The target is an acyltransferase from Prevotellaceae.

Target sequence: MKNDTARLIIGFNGTIGQSNCQSILSISETGKLIISGLTTLAKGSRLIIDNGNVELGCNFFCNGDCFIRCTSSIKVGDNNMWGWNIMLNTSDGHYTFDSGAERPLEGTIVIGKHVWLTSNIIVAKNTEVASECVVAQGTLVTGKFSEEHCLIGGVPAKIIKRGYSWKA

Starting nanobody, numbered sequentially along the chain: QVQLQESGGGLVQAGGSLRLSCAASGTTSSILRSGWYRQAPGKEREFVATIFFNGRTSYADSVKGRFTISRDNAKNTVYLQMNSLKPEDTAVYYCAVVTNFGGIKGYWGQGTQVTVSS

Here is the predicted structure of the unmutated complex.
């Protein structure tokens, strides 16, 4: 691959009607941000790594107000296009218990290559979105969507259409 | 942990207005996003409007400029002001919230019918 220089652009540009809120990049002592190419998080976006790794593939773009909070692991493949008001969170926020045993507070998020997260999407911990999928506006993504080329939507998310594709 | 009470639906002539309300009770301090969705007969439930905890709003293209979502934090109530109503806005309108308290979870109201006559 020729001229594969990684660059991070955060807090600039974005779509009309975006928030005027401050953009934030916060990486703790135990956190890492790993980028593989041009990486853009437009105006109002917040990337907070309390622990663990956020890995963003080449040609990552979020069109603003993207809220990524990582306490464990978030992996995103190449050529992702995200609209606005996208929230990813790897933590439950509070401990829970099953029959007296403490349930895990954190979980991971894995998003494949060439995924379009449209807008107003919340992605919970322990979530997988396969490559070539589109996530519809307003979706709450919980669970694992391992089938490529799907339209995913709803609260909570389900597969709406198979054999689906998109182009930027 | 969150209960939703919807109100404000009804029958209205095309061009008219309605205001839907959704009052939330329970663990309301954990609400990340509140929104309105609608389902017409024979169709899938579709996104209409949302408001995030930080006040950011978003709208489906079909309702932009006609509908306004707003929130009264003191009353834990979310509103949908619907102006310039069209027959194609006829649907059951559902309030939904997403919370993060021991996990991210969605909650739905019972729905309220909106009927727009031509």

All structures and outcomes here are computed rather than measured, so every statement about binding is a prediction from a modeled interface.

The first design makes R56N in CDR2 and G102S in CDR3, and is predicted to bind worse than the starting nanobody, which remains the template (the best design so far). Binder R56 forms a salt bridge with target D65, hydrogen-bonds to the backbone of target G17 and rests against N85, while binder G102 only grazes the target. The variant cannot be placed reliably. A short, neutral asparagine cannot keep the salt bridge, which is a plausible cause, although the two replacements are not separated.

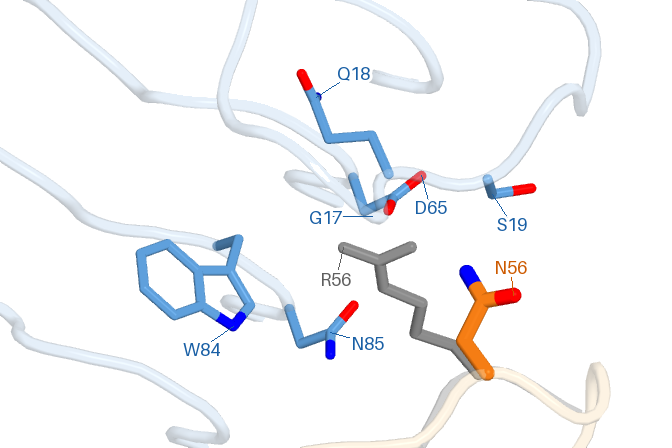
R56N, laid onto the earlier design's pose near target G17, D65 and N85, with the old side chain gray, the new one orange and target residues blue. Each close-up shows one of several predicted models, with close polar atoms joined by dashes; the discussion ignores those that don't recur across predictions.

G106E, in CDR3, is computed to be about neutral, and the template is unchanged. The glycine hardly reaches target L140 and V155, whereas glutamate lies against both and against P156. Binder I104 shifts from target I122 to L140, and binder S58 loses its hydrogen bond to target N120. There is evidently room for a side chain here, but a carboxylate may gain little on so nonpolar a patch.

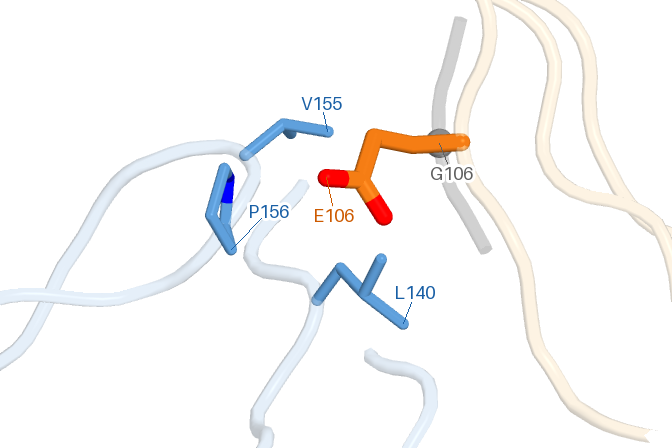
G106E beside target L140, V155 and P156.

With R33K in CDR1 and F101T in CDR3, the nanobody is predicted to bind worse. In the template, R33 hydrogen-bonds to the backbone of target N120 and G138 and leans on I122, while F101 sits against target H94. The variant has no dependable pose. Lysine keeps the charge but offers fewer hydrogen-bond donors, and threonine gives up the aromatic ring; either could be responsible.

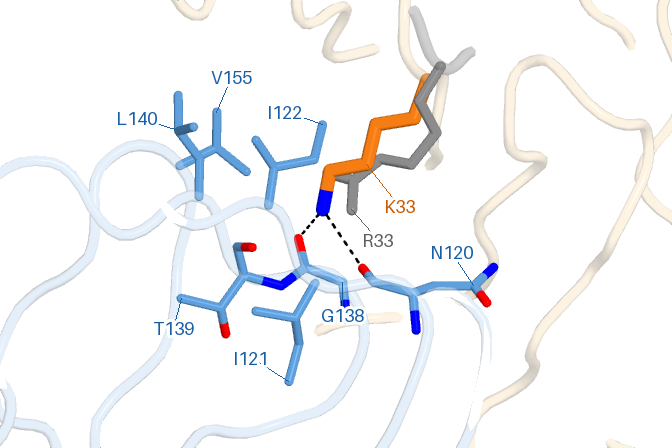
R33K with target N120, I122 and G138.

R56Y alone is computed to be strongly unfavorable. No trustworthy pose emerges, so the tyrosine's contacts are unknown. Its rigid, uncharged ring cannot reproduce the arginine's salt bridge to target D65. Together with the asparagine result, this suggests that binder position 56 needs a long, positively charged side chain.

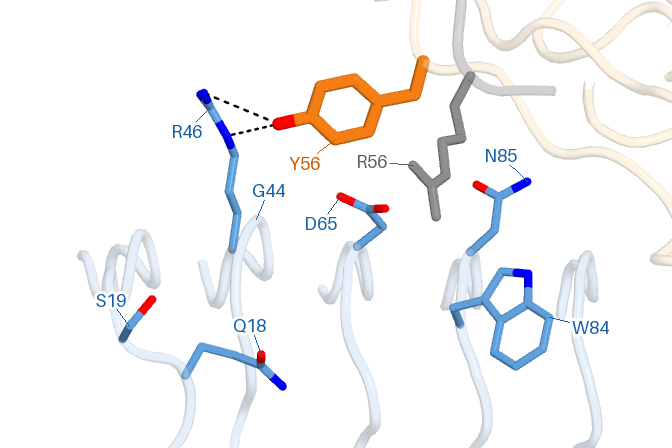
R56Y near target D65, W84 and N85.

The CDR3 replacement I104R gives a design predicted to bind much worse. The isoleucine nestles against target I122 and A124, both nonpolar, and with arginine the complex no longer settles into a credible arrangement. A long, charged side chain probably fits poorly where a compact hydrocarbon was sheltered.

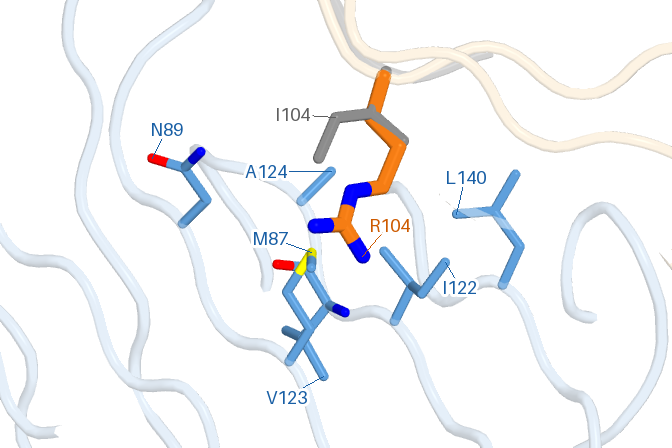
I104R, laid onto the earlier design's pose, with target I122, A124 and L140.

R33M, in CDR1, is computed to be strongly favorable and becomes the new template. Methionine gives up the arginine's hydrogen bonds to the target backbone but lies closely against N120, I122 and G138. Nearby, binder L32 now meets target M87 and I122, and binder N54 hydrogen-bonds to target N85. Binder S58 loses its bond to N120, and R56 sits less snugly against D65 while keeping the salt bridge.

The likely lesson is that the surface around target I122 prefers a flexible, nonpolar partner. The arginine's hydrogen bonds may not have repaid the cost of burying a charge, a cost that lysine would share.

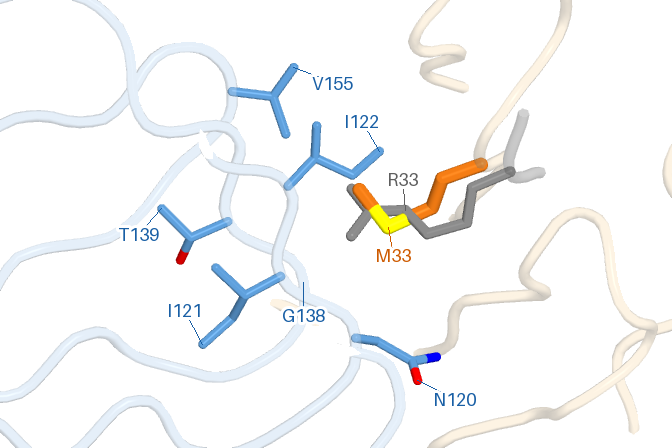
R33M against target N120, I122 and G138.

The next design combines N100K and G106F in CDR3 and is predicted to bind better, so both are carried forward. Binder N100 only brushes the target in the template, whereas lysine reaches far enough to hydrogen-bond to N89 and the backbone of S91. Phenylalanine covers target L140, V155 and P156, the patch that glutamate reached earlier, now with a matching nonpolar surface. Binder F53 also gains target F67, while I104 leaves I122. Either replacement could contribute to the gain.

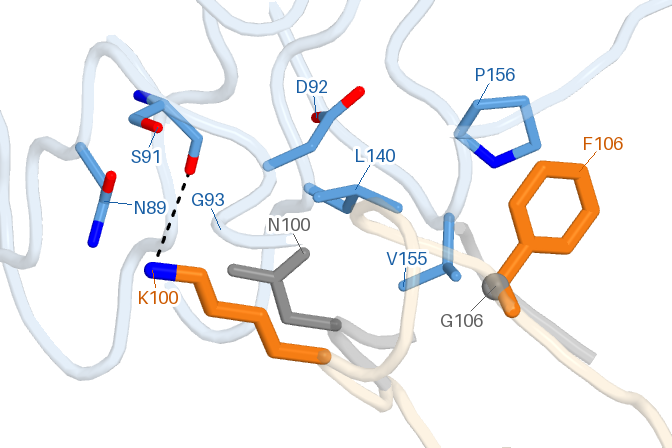
N100K and G106F, with target N89, S91, L140, V155 and P156.

F106A is computed to be unfavorable, and the template keeps its phenylalanine. Alanine scarcely reaches target L140 and V155 and misses P156. Binder I104 returns to target I122, but the F53 contact with target F67 and the K100 hydrogen bond to target N89 both disappear. Because only position 106 changes, this shows that the ring contributes, probably by covering the nonpolar patch and perhaps by steadying other contacts.

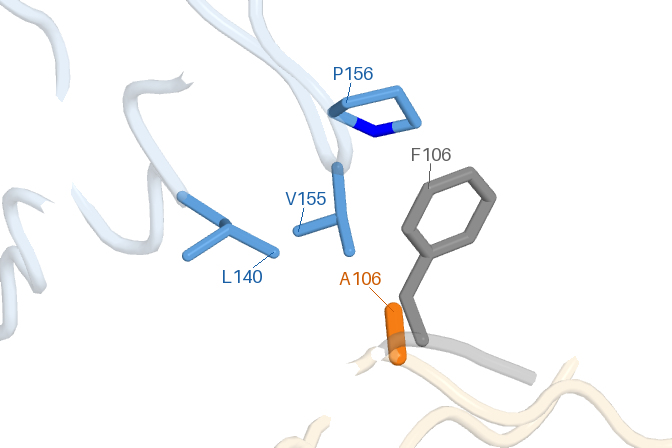
F106A beside target L140, V155 and P156.

Together, R56K and Y59H in CDR2 and G103S in CDR3 are predicted to bind better, and all three enter the template. Lysine preserves the salt bridge to target D65, consistent with a need for positive charge. It trades the hydrogen bond to target G17 for simple contact, drops W84, stays against N85 and bonds to N120 through its own backbone.

Binder H59 loses the backbone hydrogen bond that Y59 made to target Q137, and S103 is as marginal at target D92 as the glycine was. Binder K100 now rests against target N89 instead of bonding to it. These contacts do not reveal which replacement drives the gain.

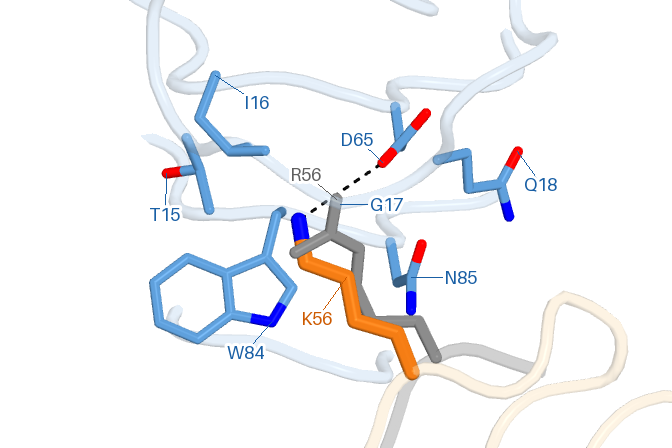
R56K with target G17, D65, W84 and N85.

A design carrying I51W and F52L in CDR2 and V98I in CDR3 is predicted to bind much worse. Binder F52 spans target F67, N85, N120 and I122, and leucine retains only N85. W51 finds no lasting contact, while I98 adds target V155 to the valine's I122 and L140. Binder M33, F53 and K56 also lose contacts, with target G138, F67 and N120 respectively. Removing the broad ring at 52 is the most visible loss, though the bulk added at 51 or 98 may matter too.

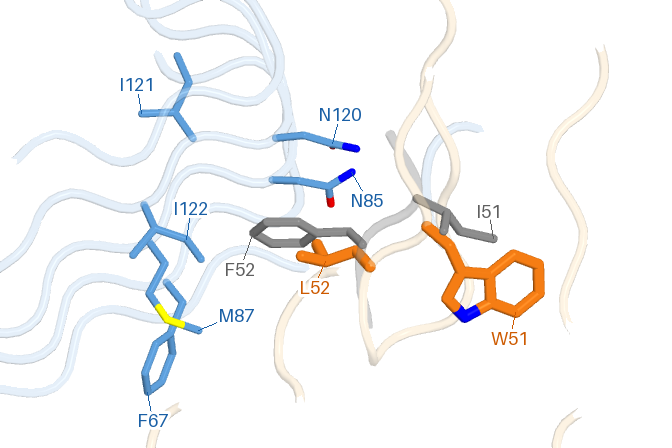
F52L and I51W, with target F67, N85, N120 and I122.

Pairing N54Q in CDR2 with G102H in CDR3 is computed to be strongly unfavorable. Glutamine has the same amide as asparagine on a longer arm, yet loses the hydrogen bond to target N85. Histidine gains a contact with target H94, but binder F52 and F53 both lose target F67. The bond at 54 may depend on exact length, or CDR3 may need the flexibility of glycine; the pair leaves this open.

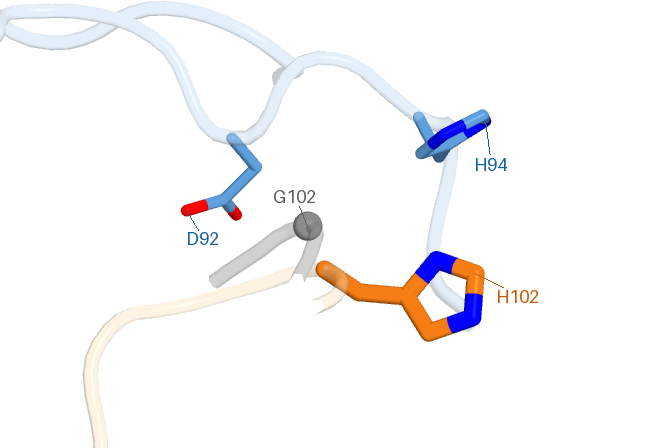
G102H near target D92 and H94.

T50R and F52Y in CDR2, with F106Y in CDR3, yield a nanobody predicted to bind much worse. Its position on the target is too uncertain to read contacts from. In the template, T50 hydrogen-bonds to target N120, and both phenylalanines lie against surfaces with nonpolar residues. Arginine may crowd the threonine's site, and each tyrosine brings a hydroxyl that needs room and a partner, but no one replacement can be blamed.

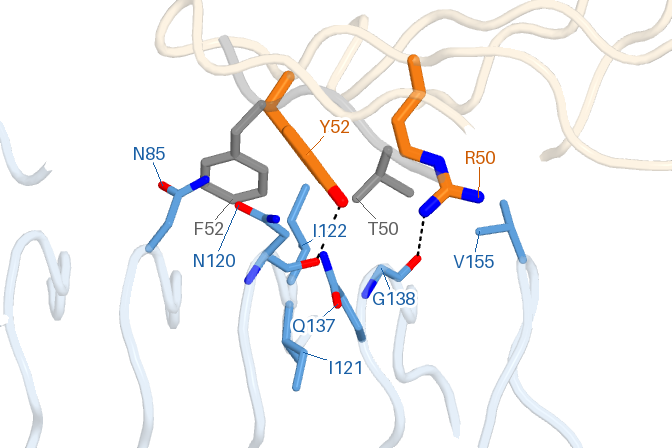
F52Y and T50R, with target N85, N120, I122 and Q137.

M33L in CDR1, made with the reversions H59Y and S103G, is computed to be unfavorable. Leucine keeps target N120 and I122 but loses G138. Binder Y59 recovers its backbone hydrogen bond to target Q137, G103 remains peripheral, and K100 swaps its hydrogen bond from target S91 to N89. Unbranched methionine may fit this surface better than leucine does, although the reversions could also account for the decline.

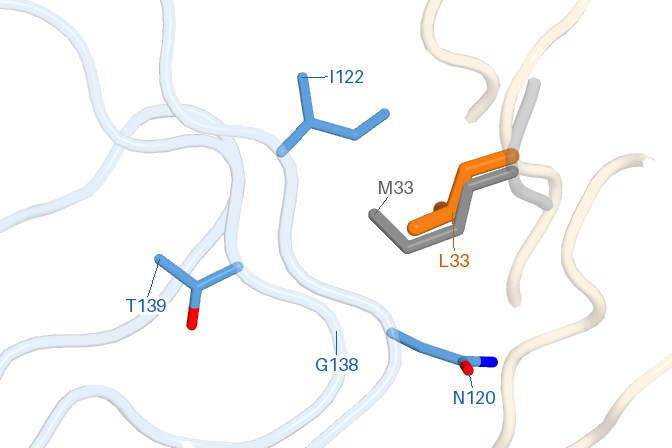
M33L with target N120, I122 and G138.

For the CDR3 pair V98F and F106Y, the computed outcome is strongly unfavorable. Locally little looks amiss: F98 keeps target I122 and L140 and adds V155, and Y106 touches the same residues as F106. Elsewhere, binder I104 regains target I122, but L32 and F52 lose it, and F52 also loses target F67. A larger residue at 98 may push these neighbors away, though a cost from the tyrosine's hydroxyl cannot be excluded.

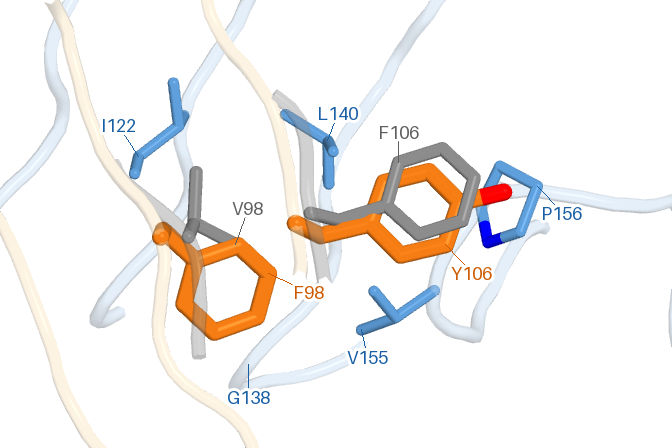
F106Y and V98F, with target I122, L140, V155 and P156.

With F52Y and S58N, both in CDR2, the design is predicted to bind much worse, and no reliable pose is found. In the template, S58 hydrogen-bonds to target S119 and Q137 and sits against N120, an arrangement that the larger asparagine might disrupt. Tyrosine adds a polar group to the ring that meets target F67 and I122. Every design that alters F52 fares poorly, but none alters it alone.

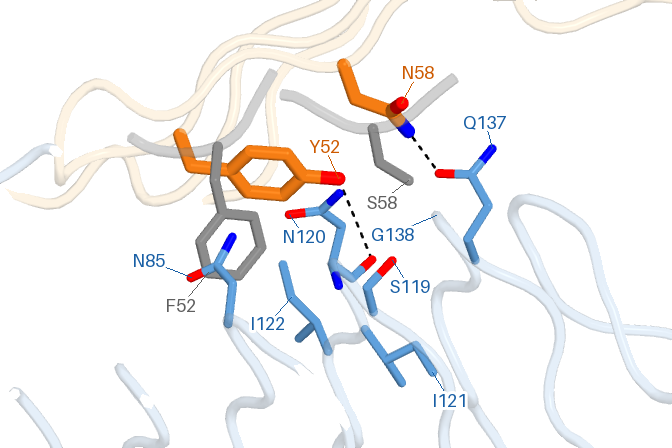
F52Y and S58N, with target S119, N120, I122 and Q137.

The best design overall carries R33M, R56K, Y59H, N100K, G103S and G106F. It is predicted to bind much better than the starting nanobody, with a confidently modeled interface.

Final sequence: QVQLQESGGGLVQAGGSLRLSCAASGTTSSILMSGWYRQAPGKEREFVATIFFNGKTSHADSVKGRFTISRDNAKNTVYLQMNSLKPEDTAVYYCAVVTKFGSIKFYWGQGTQVTVSS

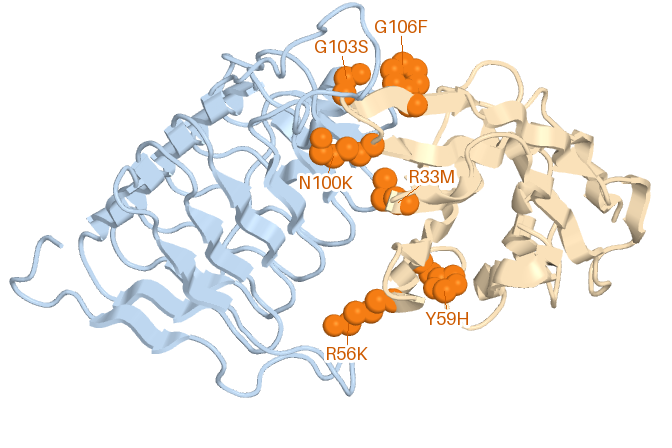
The final complex, with the target pale blue, the binder pale orange and side chains that differ from the start as orange spheres.

The predictions favor nonpolar coverage of the target strands bearing F67, M87, I122 and L140, extending onto the loop at V155 and P156. Binder L32, M33, F52, F53, V98, I104 and F106 supply it. The clearest evidence is for flexible methionine at 33, an aromatic ring at 106 and isoleucine over arginine at 104. Framework Y37, F47 and W108 add contacts around target G138 and V155, but are never varied.

Around this core, the predictions favor a long cation at binder 56 facing target D65. The best design also has lysine at 100 reaching target N89 and S91, and short polar residues at 50, 54 and 58 bonding to target N120, N85 and S119/Q137 respectively.

The predictions argue against charge at binder 33 or 104, neutral residues at 56 and shrinking 106. Less certainly, since these come only in combinations, they disfavor replacing F52, adding a hydroxyl at 106 and enlarging 50, 54, 58 or 98. An added contact offers little if it displaces those already in place.